# Reading a Helical Binder Through Its Changes

The target is a response regulator receiver domain-containing protein from Mucilaginibacter, and the sequence shown may be one domain of it. Every structure and binding effect described here is a computed prediction, not a laboratory result.

Target sequence: MNYNQTTNVLIIDDDAVNNFIAETLIKKAAKDAEITICLNGQEAIEQLLSIKQSSGKLPRFIFLDIAMPVMDGWKFLDEYHRLKLGDGSNSEIIMVSSSRFRHDIDRALGNAIVKEYVKKPLSMELVKRILRVDHHDNW

Starting binder, 73 residues: SRRERFRRKMLRKIRAVGSEDARESFEEVKREMLDMIREGGFDDEMIEQFIELKIALDEAKERRERRERRRAQ

The two are predicted to dock like this:
């Protein structure tokens, strides 16, 4: 049985090269994925509010970069929590960083709404694991 | 082809990323990758090259930022 309900993805990263790589890997892992890209936390908050007011179907996966202009990943998490954007949804926030500094890892994992912290760039193996997909069949 | 010329240029820049003047190289490589993205036409080999280049750029940026933090202490 094919299962494709996990395909709504939001990528929040100000680096267009990172976004290209992530989008390409996600589409290879889940070709029916619907991918939205925001270049900072403020854009992402506005997008999520719009979705919540319309369909109410928030993204299943949110890939959140830390270092961004306008509103960084930490400020995004604060706003996401304050606005209760995760309430009643199955959204998973995956924080993504270019480093493995213990301070950033500890801070991310201390935040209850963060599912996981991973190092950039994403790999096909990592994307498949996060999305829990099998591109071939299960037989 | 345009894709092959871009690939060759990126490989040269990967070799240069570790230099002390890497800041200008970071921005030039990023700009050229963005130009290629806007023009389209990527295959799997080019994606692998983008990933490799991005890893090298991120590592060099991290080393530079670490040096700056130490100087600020």

## G18A

Gly18 lies in the binder's helix 1 and has no steady contact with the target. What does adding a single methyl group there do?

G18A is expected to enhance affinity, and it is carried forward. Ala18 touches the target no more than Gly18 did. Elsewhere, the binder's Lys30 gains contact with the target's Val17, while the binder's Ile47 loses Phe20. One inference is that alanine, which favors helices more than glycine does, steadies helix 1.

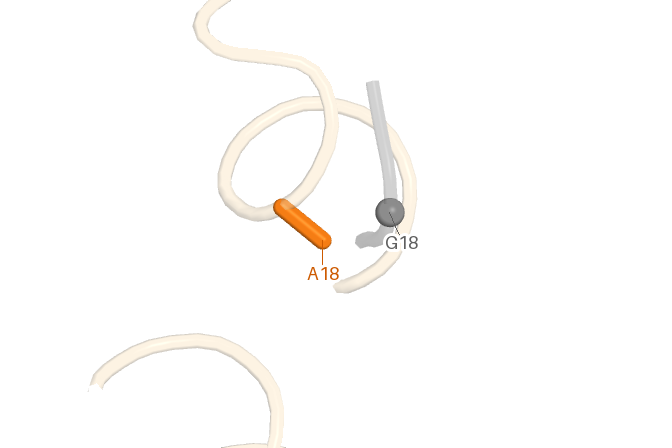
G18A in close-up, with the old side chain gray and the new one orange; the target, blue in these views, has no residue close enough to be drawn. Dashes in these pictures mark polar contacts in a single prediction; the description keeps to bonds found in a majority of the models.

## I47V

Ile47, in helix 3, rests against the target's Ile21, Thr24 and Leu25. What if it is trimmed to valine?

The trim is expected to hurt, and Ile47 stays. Val47 keeps only Thr24, losing both Ile21 and Leu25. The likely reason is size: valine is one carbon shorter and covers less of this greasy surface.

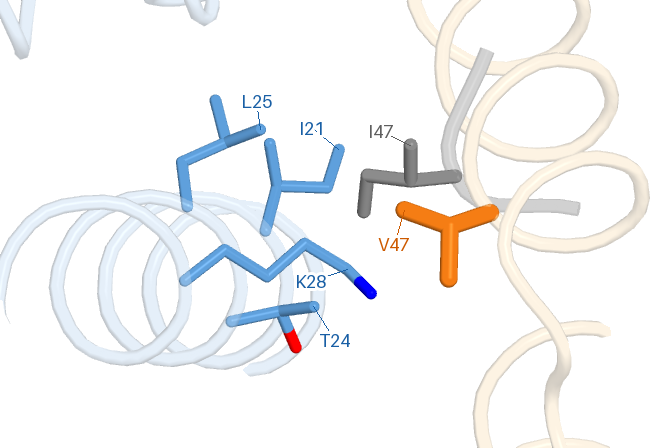
I47V beside the target's Ile21, Thr24, Leu25 and Lys28.

## I37L

In helix 2, Ile37 sits against the target's Phe20. Leucine has the same number of atoms and is just as greasy. Are the two interchangeable here?

Not according to the model: I37L is expected to reduce affinity and is set aside. Leu37 still meets Phe20, but two neighbors lose ground, Ile47 its contact with Ile21 and Phe50 its contact with Phe20. Size and polarity barely differ, so the side chain's shape is the probable cause.

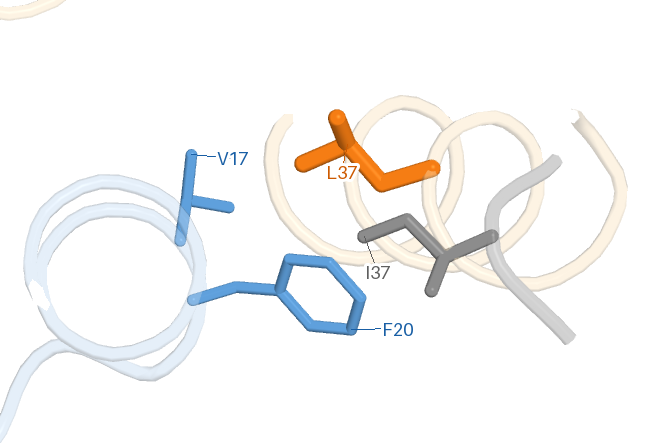
I37L beside the target's Val17 and Phe20.

## F42L

Phe42 sits in the loop leading into helix 3, against the target's Phe20 and Thr24. Does this spot need an aromatic ring?

Replacing it with leucine is expected to leave affinity about where it was, so the working design keeps Phe42. Leu42 holds Phe20 but lets go of Thr24. The contact with Phe20 is greasy on both sides, which a leucine can probably supply about as well as a ring.

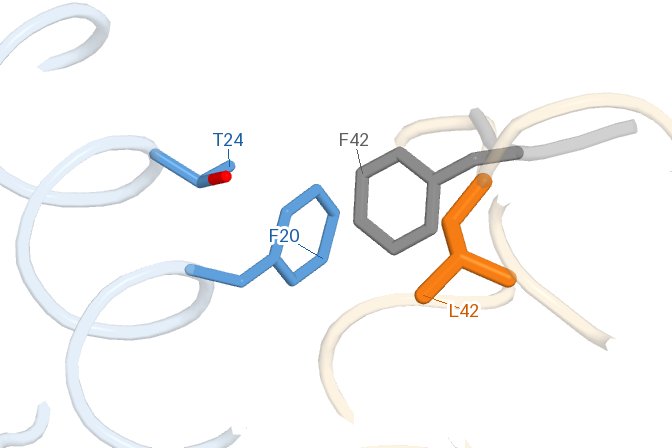
F42L beside the target's Phe20 and Thr24.

## D44Y, I51F and K54W

Three helix 3 residues change together. Asp44 forms a salt bridge with the target's Lys28. Ile51 rests on Ile21 and Pro121. Lys54 pairs with Asp15, hydrogen-bonds to Asn18 and lies along Val17 and Ile21. Can aromatic side chains take over all three jobs?

The combination is expected to reduce affinity severely, and none of it is kept. The model finds no placement reliable enough for the new contacts to be read. The changes do remove two charged groups that faced opposite charges on the target, a plausible part of the loss, but this trial cannot divide the blame among them.

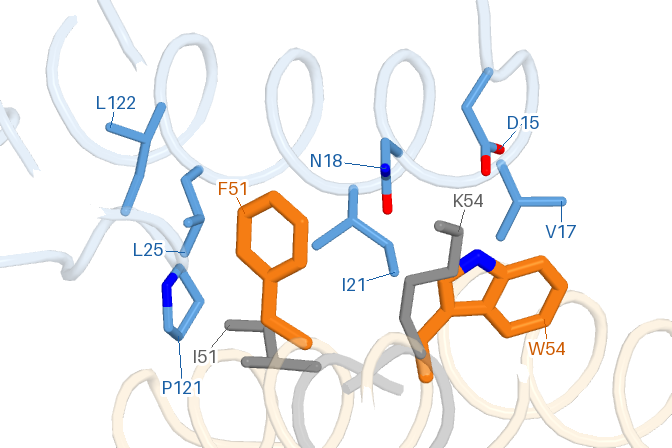
I51F and K54W, near the target's Asp15, Val17, Asn18, Ile21, Leu25, Pro121 and Leu122.

## F50L

Phe50, also in helix 3, lies against the target's Phe20. What does leucine do in its place?

Little changes: predicted affinity is about the same, and Phe50 remains in the working design. Leu50 keeps Phe20 and adds Ile21, while Ile47 picks up Phe20 as well. These extra contacts bring no clear predicted gain, perhaps because the smaller side chain gives up some greasy surface in exchange.

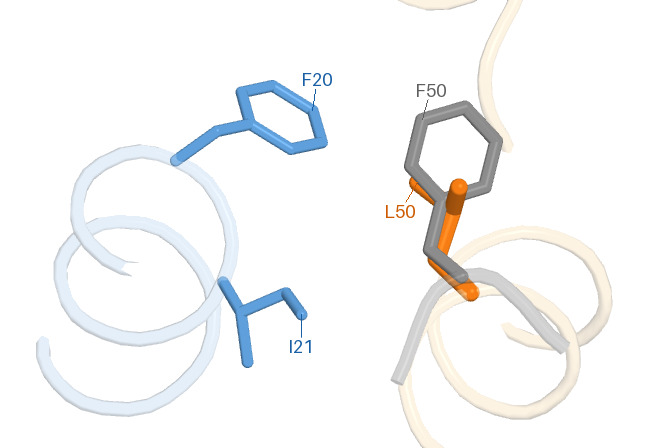
F50L beside the target's Phe20 and Ile21.

## L34F

Leu34, in helix 2, touches the target's Ala16 and Val17. Would a larger, aromatic side chain grip them better?

L34F is expected to hurt badly, and Leu34 stays. Phe34 keeps Val17 and reaches Phe20, but it loses Ala16. Ile47 also loses Ile21, and Phe50 loses Phe20. The added bulk probably crowds this part of the interface, costing more than the new contact returns.

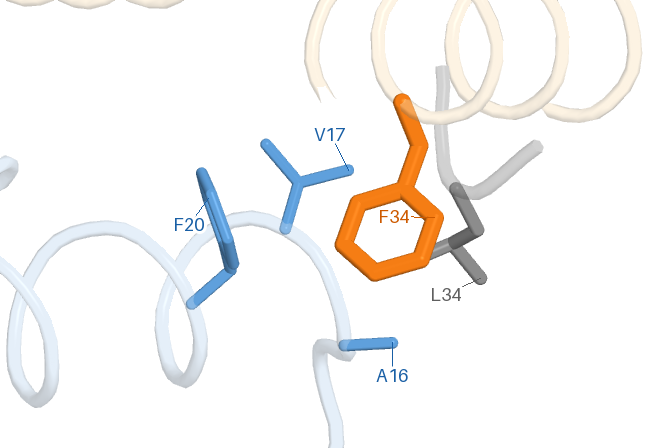
L34F beside the target's Ala16, Val17 and Phe20.

## I37V

Position 37 faces the target's Phe20 again, this time with a side chain smaller than isoleucine. Does valine leave a gap or a better fit?

I37V is expected to help, and Val37 joins Ala18 in the working design. Val37 still meets Phe20. Farther along helix 3, Glu62 gains a salt bridge with the target's Arg100, although the binder's Arg66 now comes near that same positive charge. The smaller side chain may simply suit the space beside Phe20.

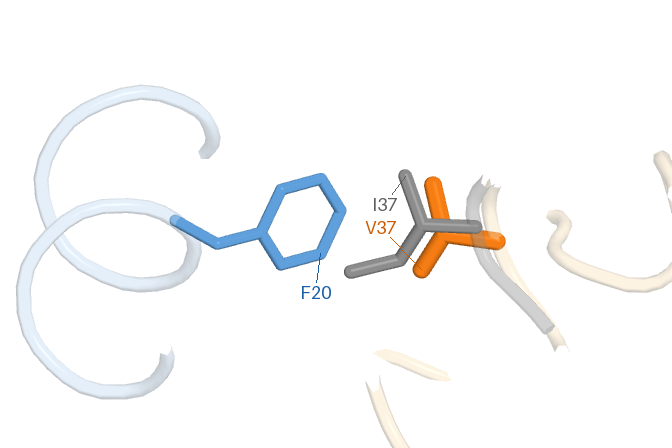
I37V beside the target's Phe20.

## F42L, with Val37 in place

The loop change returns on a new background. Does leucine at 42 behave as it did beside Ile37?

Here F42L is expected to reduce affinity, and Phe42 is retained. Residue 42 itself touches Phe20 both before and after. The differences lie elsewhere: Ile47 loses Ile21, and Glu62 loses its salt bridge with Arg100. Why the loop change should disturb them is not clear from the contacts, but the effect of leucine here evidently depends on its surroundings.

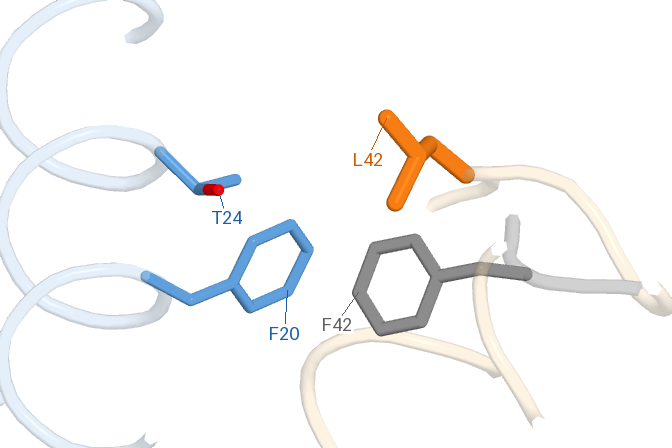
F42L beside the target's Phe20 and Thr24, in the design carrying Val37.

## I51L

Ile51 sits midway along helix 3, against the target's Ile21 and Pro121. Can leucine, equal in size and greasiness, replace it?

A large drop in affinity is expected, so Ile51 stays. Leu51 touches the same two target residues, and Phe50 even gains Val17. Yet Ile47 loses Ile21, and Glu62 loses its salt bridge with Arg100. With size and polarity matched, shape is the remaining suspect, though the contacts alone do not account for so large a loss.

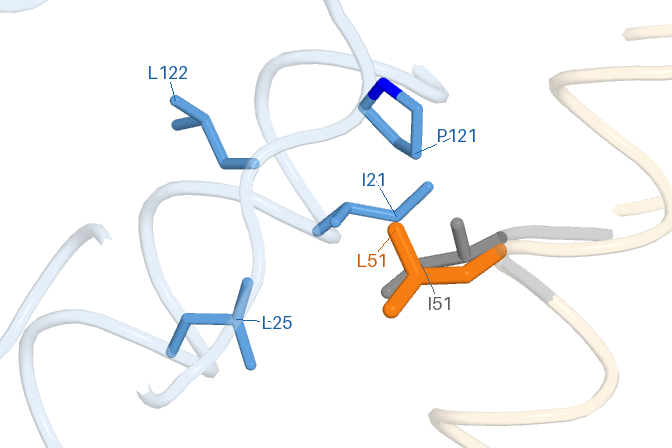
I51L beside the target's Ile21, Leu25, Pro121 and Leu122.

## I55A

One turn farther along helix 3, Ile55 touches only the target's Pro121. What is that contact worth?

Apparently not much: cutting the side chain back to alanine is expected to leave affinity roughly unchanged, and Ile55 is kept. Ala55 has no steady contact with the target, while Ile51 gains Leu25. The lost greasy contact is probably a minor one, or is offset by that gain.

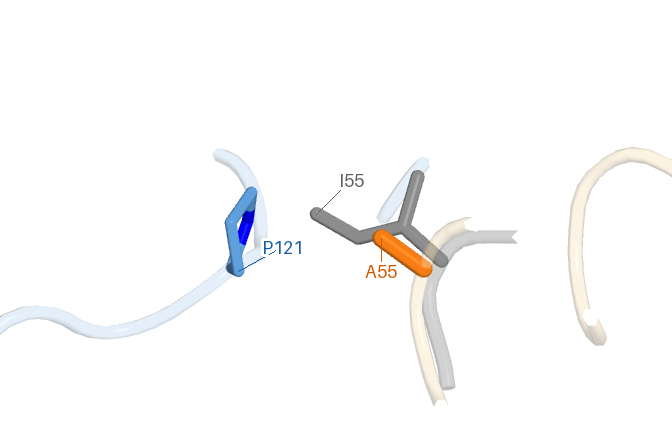
I55A beside the target's Pro121.

## L34H, V37F and K54L

This trial changes two helix 2 residues and one in helix 3. Leu34 covers Ala16 and Val17, Val37 meets Phe20, and Lys54 holds Asp15 and Asn18 while lying along Val17 and Ile21. What happens when all three are replaced?

The set is expected to reduce affinity severely, and the working design is unchanged. No dependable placement emerges, so the new contacts stay unknown. K54L removes a positive charge that faced Asp15, and L34H puts a polar ring where a greasy side chain sat. Either could plausibly contribute, but the trial does not separate them.

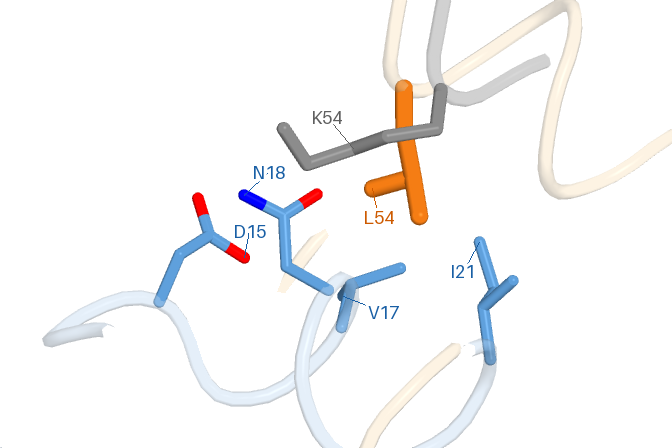
K54L, with the variant laid onto the earlier design's pose, near the target's Asp15, Val17, Asn18 and Ile21.

## D44Y alone

Asp44, near the start of helix 3, lies against the target's Lys28. Does tyrosine work here when nothing else changes?

D44Y on its own is expected to hurt badly, and Asp44 remains. The model again offers no trustworthy placement. Tyrosine lacks the negative charge that complements Lys28, which likely explains at least part of the loss. The earlier triple change therefore contained at least one member harmful by itself, though its partners are not cleared.

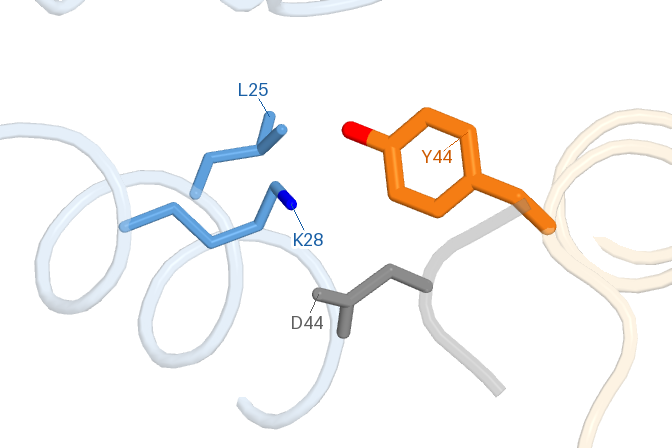
D44Y, with the variant laid onto the earlier design's pose, near the target's Leu25 and Lys28.

## V37F alone

Val37 meets the target's Phe20. Would a second aromatic ring make more of that neighbor?

V37F is expected to reduce affinity, and Val37 stays. Phe37 still touches Phe20, while Phe50 gains Val17 and Ile47 exchanges Ile21 for Lys28. The extra bulk is the likely problem, in keeping with the predicted benefit of going from isoleucine to valine.

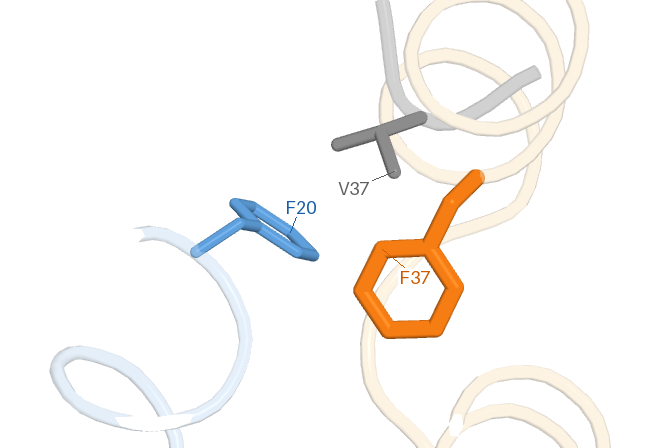
V37F beside the target's Phe20.

## F42L, I47L and F50L

Three greasy positions become leucine at once: Phe42 in the loop, touching Phe20; Ile47, touching Ile21 and Thr24; and Phe50, touching Phe20. How do they fare as a set?

Together they are expected to enhance affinity, and all three are carried forward. Leu42 meets Phe20 and Thr24, Leu47 meets Thr24 and Lys28, and Leu50 spans Val17, Phe20 and Ile21. Perhaps the smaller residues at 42 and 50 let the set settle together. The gain belongs to the combination, since I47L was never tried alone and neither F42L nor F50L helped singly.

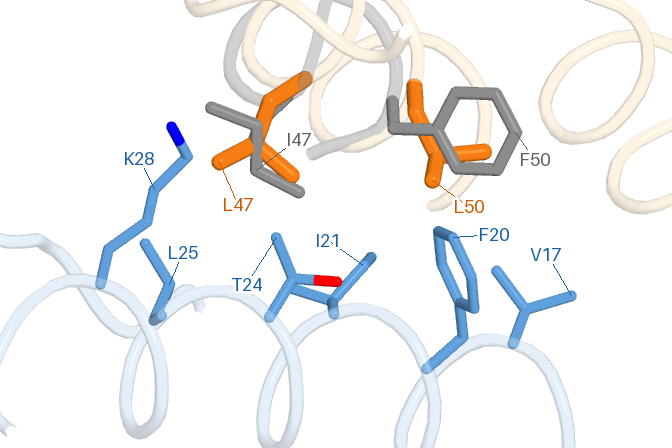
I47L and F50L, near the target's Val17, Phe20, Ile21, Thr24, Leu25 and Lys28.

## R66A

Arg66 sits late in helix 3, with no steady contact to the target in the working design. Does its positive charge matter?

Removing it is expected to make little difference, and Arg66 stays. Ala66 has no steady contact either, which fits a position that plays little direct part in binding.

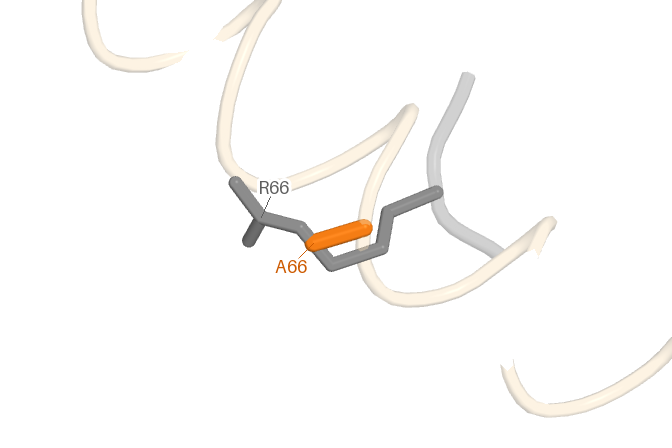
R66A in close-up, with no target residue near enough to be drawn.

## M33I

Met33, in helix 2, reaches the target's Val17. Can isoleucine, also greasy, do the same?

M33I is expected to reduce affinity sharply, and Met33 is retained. Ile33 has no steady contact with the target. Its side chain is shorter than methionine's, so it probably cannot reach Val17.

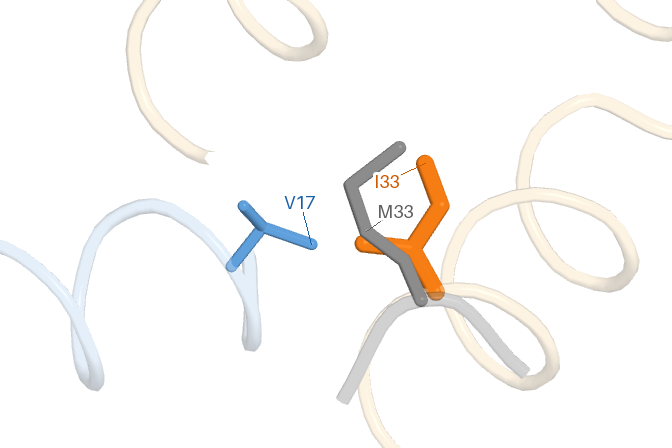
M33I beside the target's Val17.

## K30L

Lys30, in helix 2, forms a salt bridge with the target's Asp15 and also lies against Val17. Is the greasy part of that contact enough?

K30L is expected to hurt badly, and Lys30 stays. Leu30 keeps Val17 but loses Asp15 altogether. The missing positive charge is the likeliest reason.

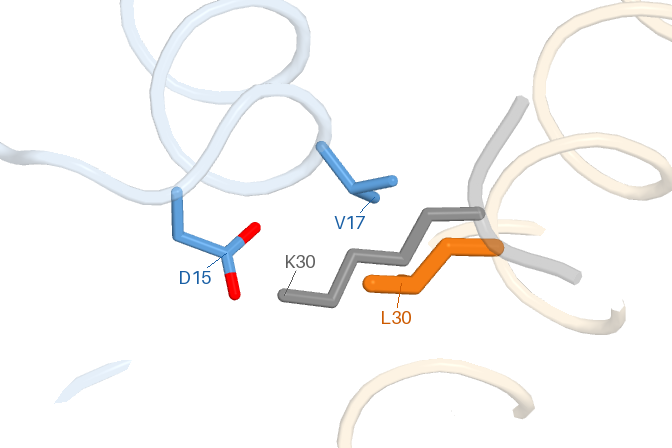
K30L beside the target's Asp15 and Val17.

## The Design That Remains

The overall best is the working design carrying G18A, I37V, F42L, I47L and F50L. Its predicted affinity is far better than that of the starting binder.

Final sequence: SRRERFRRKMLRKIRAVASEDARESFEEVKREMLDMVREGGLDDEMLEQLIELKIALDEAKERRERRERRRAQ

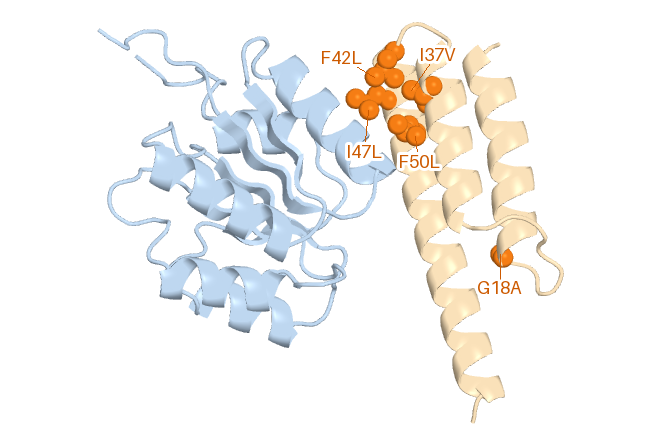
The whole final complex, with the target pale blue, the binder pale orange, and the side chains that differ from the start shown as orange spheres.

## What This Target Wants From a Binder

The predictions favor a greasy core edged with well-placed charges. The core faces the target's Val17, Phe20 and Ile21. Against it, they favor Met33 for its reach, Leu34 rather than phenylalanine, and the compact Val37 over isoleucine, leucine or phenylalanine. Ile51 is preferred to leucine, even though both make the same direct contacts.

Positions 42, 47 and 50 are best treated as a group. Leucine at all three is favored, but F42L alone ranges from neutral to harmful, F50L alone is neutral, and shortening Ile47 to valine is expected to hurt.

The charges should mirror the target's. A positive Lys30 suits Asp15, and a negative Asp44 suits Lys28. Lys54 also pairs with Asp15 and bonds to Asn18; it looks worth keeping, though it was replaced only alongside other changes. Asp58 sits near Asp15 with the same charge, a possible weak point that no trial examines.

Positions 55 and 66 appear tolerant of alanine, and Ala18 is favored without touching the target. What the predictions advise against is extra bulk at 34 or 37, tyrosine at 44, and giving up the positive charge at 30 for a purely greasy contact.